# Minibinder variants against mRNA-capping enzyme subunit beta

The target was mRNA-capping enzyme subunit beta from Nosematidae.

Target sequence: MEFLNSKRNTTTDVWEIIKSELAGTSSVKYEVEARLGRIHSKDTDSRLHLNSLTPVIFRKLPRKYVFVPGVDKWDIKPMQKGLESFPMETMQDCFKYLSDGNRIRYVNNRLIFCEKKRKIKVLDIYFPEMKYDVRISVMTEEKQMGRMSNSKVNFVRHRDRTSYNDGVFNYDFTVVTNEDTVTYEVEIEVDDPNYSIERFIRRFTELNVQKRM

Starting binder sequence: DVDFDRITLDELEDLLDDPDNFIFIAFQQFKRRARRRGVRASSREILRMFLARLRAEQRRERR

The predicted pose of the binder on its target:
């Protein structure tokens, strides 16, 4: 259904669909973010390739696909170039994942319990003419009773984040170190609950990279 | 709290839909290491190996 409908969609139609899906999220109740990455086929372990002329929207990825966040390192500086005039902040945190499934967060070497966020809506957008795809997530905070565990630490994840703020959105560029790998994550988070959905779409589209011929 | 002795391979694969989930992160590392060692198995076959490892680790912790 999505594939057949997307072959008839123009860019304007795709934009209207995203606006409809995000309707009502201009509220302090919700956290809204867009992450750049690639929709991967599990069969090939590489980016999904569709013969589409316009973006394709997935309300739920088929089981054979998975969204993998991250961009190539060399795209970071070009993306940041258009944001350098905005206020900038840095943050470092560390997650220690325990064998019982819990995690502990440190921000600037200070222990913090994180509130769990519940994902209410996830949209995955395939961009045939762009290097990256986008995952939009709508979340709300969920109360979490903190419990300290003596369980073994299975996994450590370090994040070194640079954020630019234009008054409405945070543009986050994060270097993520996962033990023996480094990845580069790019996100746009809504900071003003009265944001324009149209402007949000423009921002994550403008941040993306045109595909080379 | 996931009981890896009771979870099916399909249920484990469903946890991989969220890239912020610990299981997703751990599986990506496990698969990358397997590929570097020359393992040519499909991602689902590697996932089966991953589940077997998770079950073994869970059993050691419960002793």
């Amino acid at each position: 259904m999505e594939f057949l409908n997307s072959k008839r969609n123009t860019t304007t139609d795709v934009w209207e669909i995203i606006k409809s899906e995000l309707a009502g999220t201009s509220s302090v109740k919700y956290e809204v973010e867009a992450r750049l990455g690639r929709i991967h086929s599990k069969d090939t372990d590489s980016r999904l390739h569709l013969n589409s002329l316009t973006p394709v929207i997935f309300r739920k990825l088929p089981r054979k696909y998975v969204f993998v966040p991250g961009v190539d390192k060399w795209d970071i500086k070009p993306m940041q170039k258009g944001l350098e005039s905005f206020p900038m902040e840095t943050m470092q945190d560390c997650f220690k994942y325990l064998s019982d499934g819990n995690r502990i967060r440190y921000v600037n070497n200070r222990l913090i319990f994180c509130e769990k966020k519940r994902k209410i809506k996830v949209l995955d957008i395939y961009f045939p003419e762009m290097k990256y795809d986008v995952r939009i997530s709508v979340m709300t905070e969920e109360k979490q009773m903190g419990r300290m565990s003596n369980s073994k630490v299975n996994f450590v994840r370090h994040r070194d984040r640079t954020s630019y703020n234009d008054g409405v959105f945070n543009y986050d560029f994060t270097v993520v170190t996962n033990e023996d790998t480094v990845t580069y994550e790019v996100e746009i988070e809504v900071d003003d609950p009265n944001y324009s959905i149209e402007r949000f779409i423009r921002r994550f589209t403008e941040l993306n990279v045109q595909k080379r011929m | 709290d996931v009981d890896f002795d009771r979870i099916t391979l399909d249920e484990l694969e469903d946890l991989l839909d969220d890239p912020d989930n610990f299981i997703f992160i751990a599986f990506q590392q496990f698969k990358r290491r397997a590929r570097r060692r020359g393992v040519r198995a499909s991602s689902r076959e590697i996932l089966r190996m991953f589940l077997a490892r998770l079950r073994a680790e869970q059993r050691r912790e419960r002793r």

All structures and effects on binding were computed predictions, not measurements.

1. The first candidate changed F to W at position 22, in binder helix 2, and its predicted affinity for the target increased. F22 had rested against target Y97, N154 and F155, while W22 lay against Y97 and N154. The salt bridge to target K42 also passed from binder E13 to D17. The larger indole ring may have covered this partly aromatic surface better, although it reached no new residue. This candidate became the baseline.

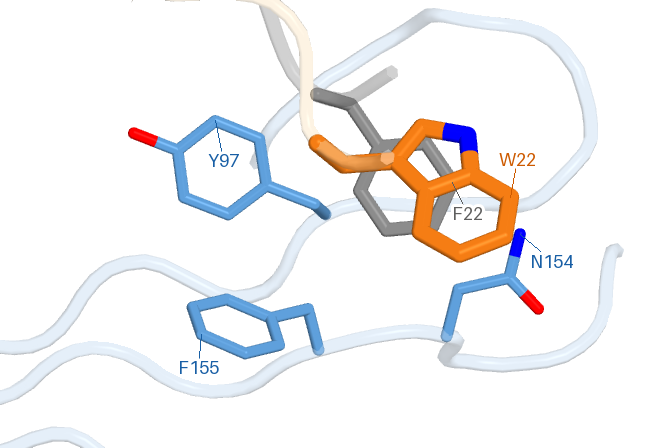
F to W at position 22 beside target Y97, N154 and F155, with the old side chain gray, the new one orange and target residues blue. The close-ups each come from a single predicted structure, whose polar contacts are dashed; the discussion ignores those that don't recur across predictions.

2. With F to P at position 24, modelled binding dropped. F24 had sat against target V66 and V68, and the proline variant could not be placed reliably on the target. Proline lacks both the aromatic ring and a backbone amide hydrogen, so it probably gave up hydrophobic contact and may have disturbed helix 2. F24 was retained.

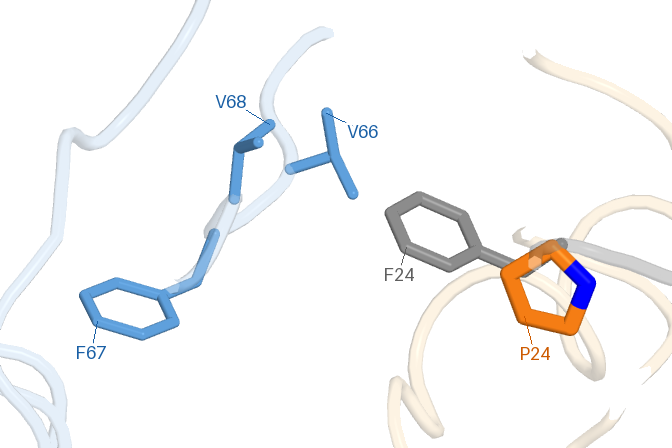
F to P at position 24, with target V66, F67 and V68.

3. The prediction for D to R at position 14, in helix 1, was essentially unaltered binding. D14 had formed a salt bridge with target R63, whereas R14 lay against that residue despite their shared positive charge. Binder D10 and E13 also paired with target R63, which may have made this bridge dispensable. The baseline kept D14.

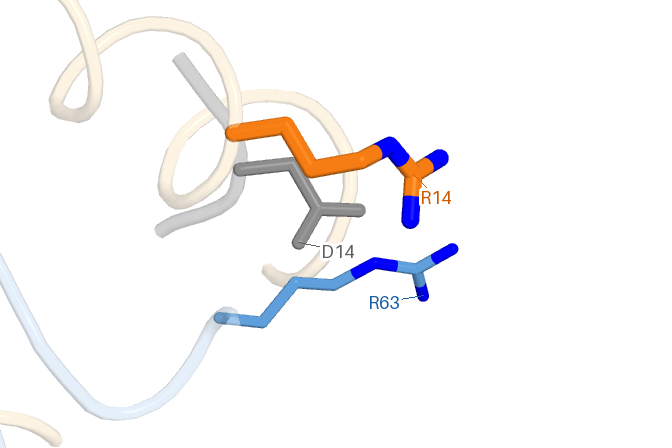
D to R at position 14, with target R63.

4. The variant with E to Q at position 61, near the end of helix 3, maintained its predicted affinity. E61 had touched target K152 and formed a salt bridge with it; the neutral Q61 hydrogen-bonded to target N154 instead. One polar interaction appeared to substitute for another, and the edit was not kept.

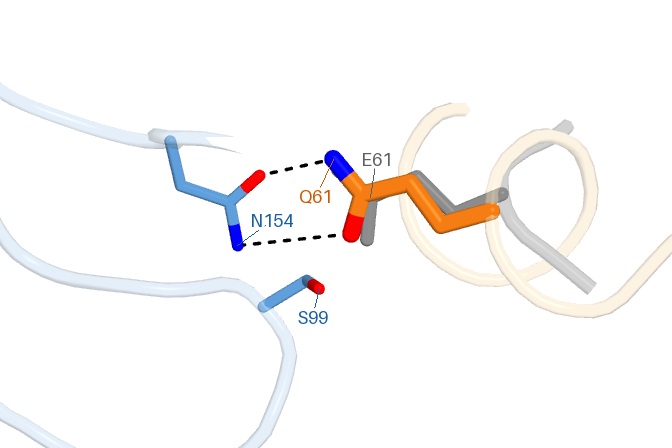
E to Q at position 61, with target S99 and N154 and the old binder overlaid on the new pose.

5. When I to M at position 25 was tried, modelled binding rose sharply. In helix 2, I25 had contacted target F155, R157 and N178. M25 kept F155 and R157 and exchanged N178 for Y97. Methionine is unbranched and flexible, which plausibly let it settle among the aromatic rings better than isoleucine. Elsewhere, binder Q29 traded packing against target N178 for a hydrogen bond, and binder D1 met target S99. M25 joined the baseline.

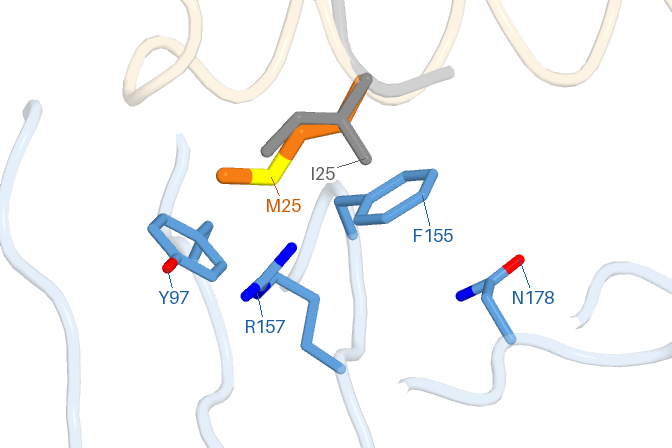
I to M at position 25, with target Y97, F155, R157 and N178.

6. For E to W at position 61, the model indicated about the same binding. W61 still leaned on target K152 but could not form the salt bridge. Binder D1 lost its contact with target S99, binder D10 lost its bridge to target R63, and binder E13 approached the similarly charged target D43. The contacts did not explain why these changes cost so little. E61 stayed.

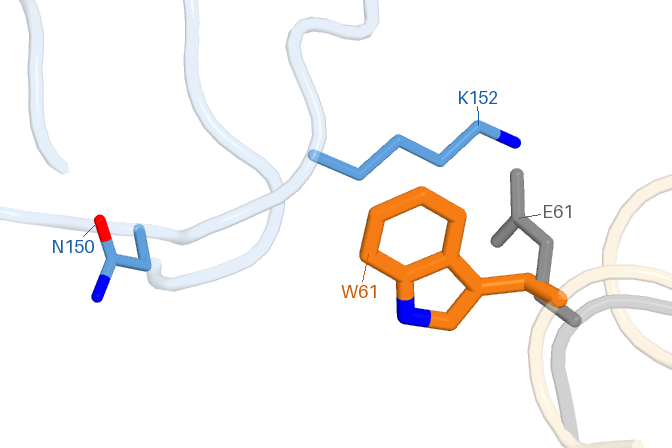
E to W at position 61, with target N150 and K152.

7. The next candidate changed S to Y at position 43, in helix 3, and its predicted affinity increased. S43 had hydrogen-bonded to target D45, while Y43 lay against target K42. Binder E13 switched from packing against K42 to a salt bridge with it, and binder D1 left target S99. An aromatic ring can cover the hydrocarbon stem of a lysine, which may have been worth more than the serine's hydrogen bond. Y43 was carried forward.

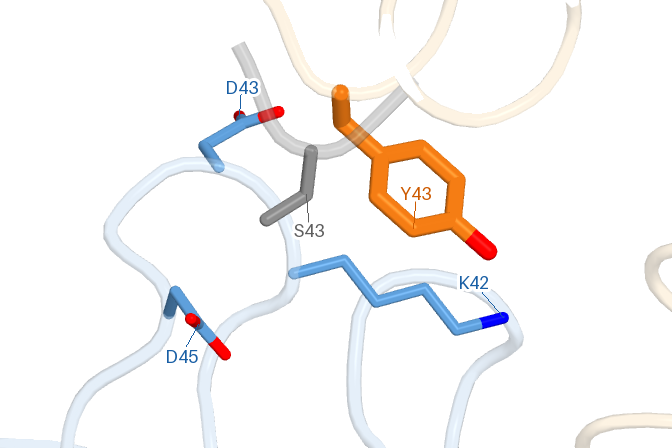
S to Y at position 43, with target K42, D43 and D45.

8. K to H at position 31 and Y to W at position 43 were tried together, and computed binding rose. In helix 2, H31 replaced the lysine's packing and salt bridge at target D45 with a hydrogen bond. W43 kept the contact with target K42 and extended to D45. Among other shifts, binder D17 lost its bridge to K42 and gained a backbone hydrogen bond to target R135. The broader ring may have helped, but neither edit could be credited alone. Both entered the baseline.

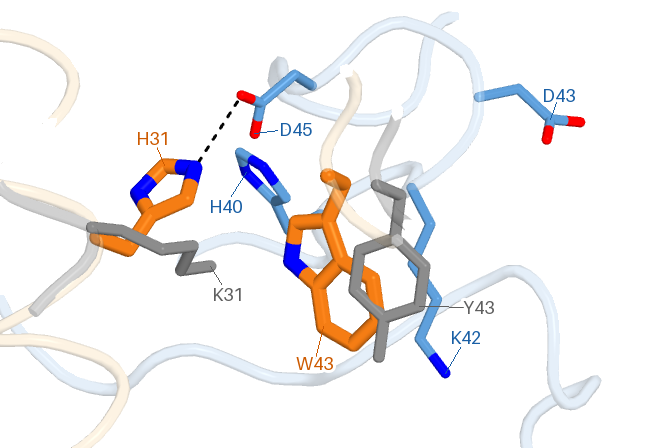
K to H at position 31 and Y to W at position 43, with target H40, K42, D43 and D45.

9. The prediction for Q to R at both positions 28 and 29, in helix 2, was little change in binding. Q28 had touched target V68; R28 reached target T183 and hydrogen-bonded to the backbone of P69. Q29 had hydrogen-bonded to target N178 and T181; R29 kept a bond to N178, left T181 and formed a salt bridge with target E179. Gains and losses may have cancelled, and neither edit was kept.

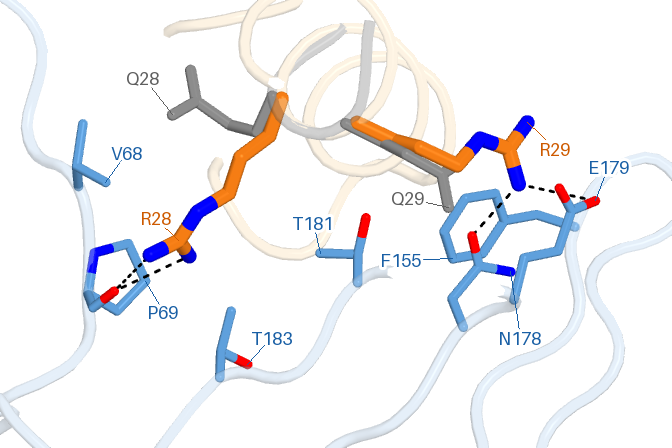
Q to R at positions 28 and 29, with target V68, P69, N178, E179, T181 and T183.

10. The variant with R to Y at position 35, in helix 2, maintained its computed affinity. Binder R35 had formed a salt bridge with target D45, while Y35 made no persistent contact with the target. The bridge apparently contributed little, as is common for charge pairs exposed to water. The baseline was unchanged.

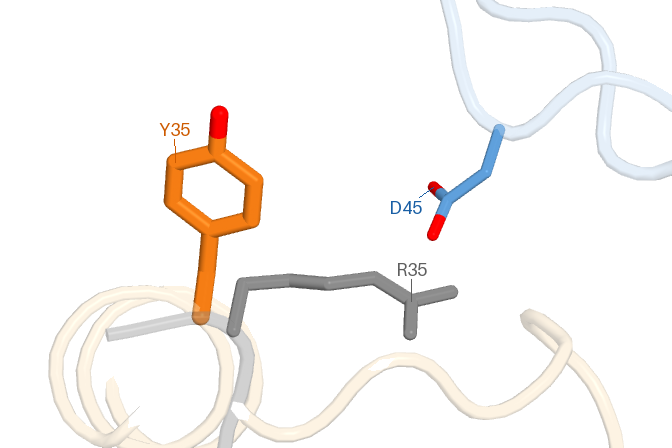
R to Y at binder position 35, with target D45.

11. With A to M at position 26, also in helix 2, binding held steady in the model. Both side chains touched target F155, but binder W22, which contacted that ring in the baseline, no longer did. The longer side chain may simply have taken over surface that was already covered. A26 was retained.

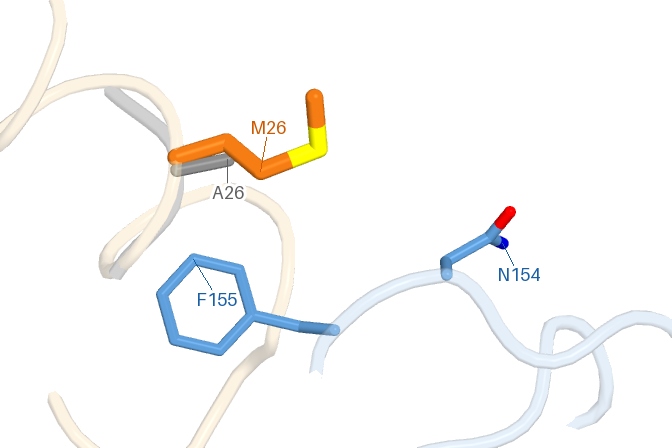
A to M at position 26, with target N154 and F155.

12. For E to R at position 61, the model returned roughly unaltered binding. The packing and salt bridge with target K152 disappeared, and R61 only grazed target N154. Binder D1 also lost a backbone hydrogen bond with target S99. Together with the glutamine and tryptophan candidates, this suggested that position 61 mattered little. The edit was set aside.

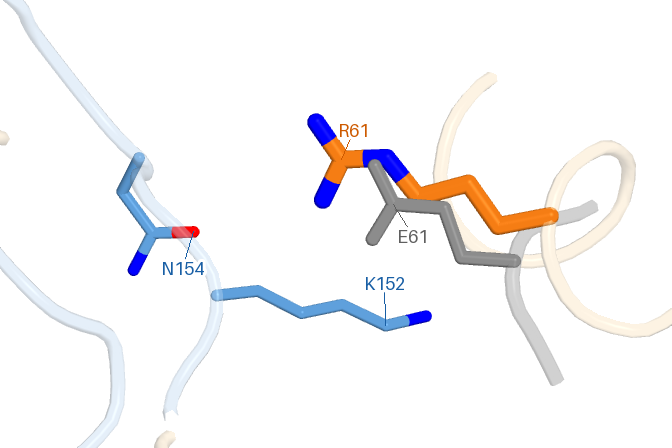
E to R at position 61, with target K152 and N154.

13. Another candidate changed W to N at position 43, and its predicted affinity decreased. W43 had covered target K42 and D45, whereas N43 hydrogen-bonded to D45 and to the target backbone at K42 and D43. Binder E13 lost its bridge to K42, which binder D17 took up, and came close to the acidic target D43. As with serine, hydrogen bonds from a small side chain seemed a poor substitute for aromatic packing, perhaps because they compete with water. W43 stayed.

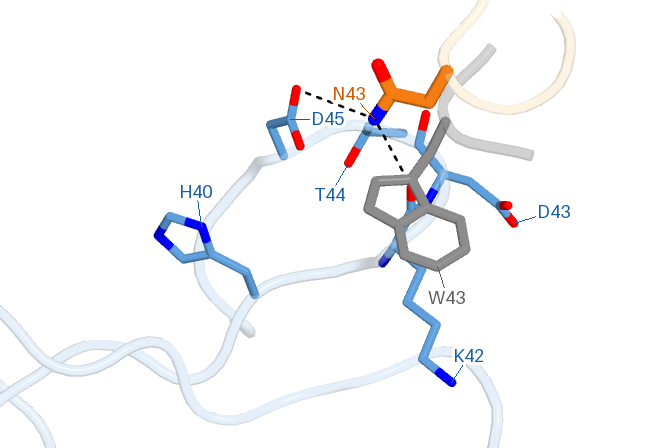
W to N at position 43, with target H40, K42, D43, T44 and D45.

14. When F to I at position 24 was tried, modelled binding fell. F24 had spanned target V66, V68 and P69, but I24 only brushed V66. Smaller rearrangements followed elsewhere, including loss of the bridge from binder D10 to target R63. Hydrophobic character alone appeared insufficient: like proline, isoleucine probably lacked the reach and flat face needed to cover this patch. The baseline kept F24.

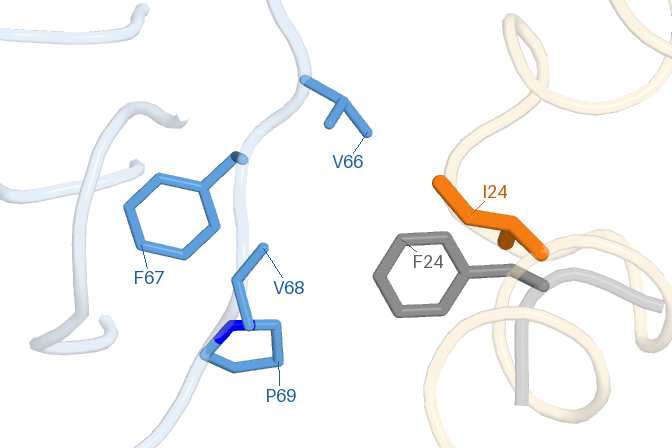
F to I at position 24, with target V66, F67, V68 and P69.

15. The prediction for R to H at position 35 was binding on a par with the baseline. A hydrogen bond to target D45 replaced the salt bridge, and binder D20 no longer sat near the similarly charged target E33. As with tyrosine, the result suggested that this position did not need a positive charge. The edit was not adopted.

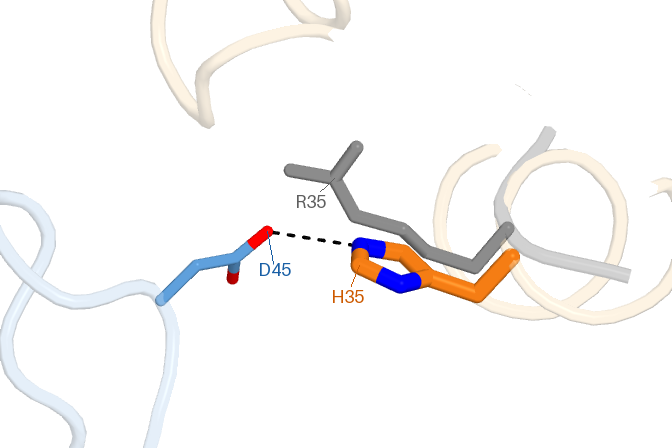
R to H at binder position 35, with target D45.

The best design overall was candidate 8, which carried F to W at position 22, I to M at position 25, K to H at position 31 and S to W at position 43. Its predicted binding was far better than that of the starting design, and its interface was modelled with confidence.

Final binder sequence: DVDFDRITLDELEDLLDDPDNWIFMAFQQFHRRARRRGVRASWREILRMFLARLRAEQRRERR

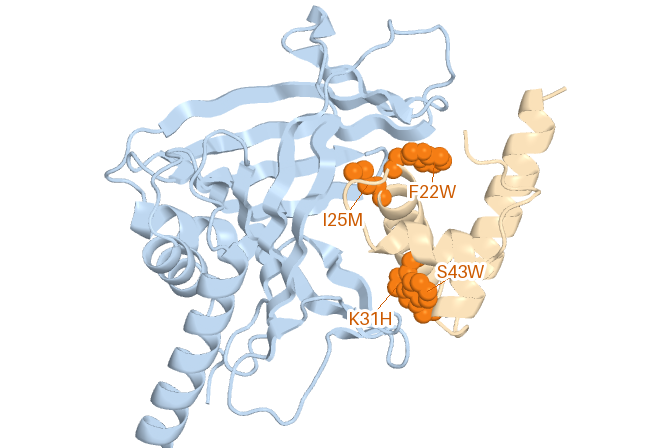
The final complex, with the target pale blue, the binder pale orange and side chains that differ from the start shown as orange spheres.

Against this target, the predictions favored large aromatic or flexible nonpolar side chains at a few binder positions. Tryptophan at 22 and methionine at 25 suited the surface around target Y97 and F155, with methionine giving the largest gain. Phenylalanine at 24 covered target V66, V68 and P69. Position 43 favored an aromatic ring against target K42, and did best as tryptophan combined with histidine at 31.

Charged contacts surrounded these sites: acidic residues in binder helix 1 and the following loop faced target R35, K42, K60, R63 and K119, while binder R33 and R36 faced the target's E179–D180 loop. Most of these pairs went untested, but the salt bridges from binder positions 14, 35 and 61 were individually dispensable in the models. Arginines at 28 and 29 together, or methionine at 26, brought no clear benefit. The predictions argued against proline or isoleucine at 24 and small polar residues at 43, even where the latter made hydrogen bonds.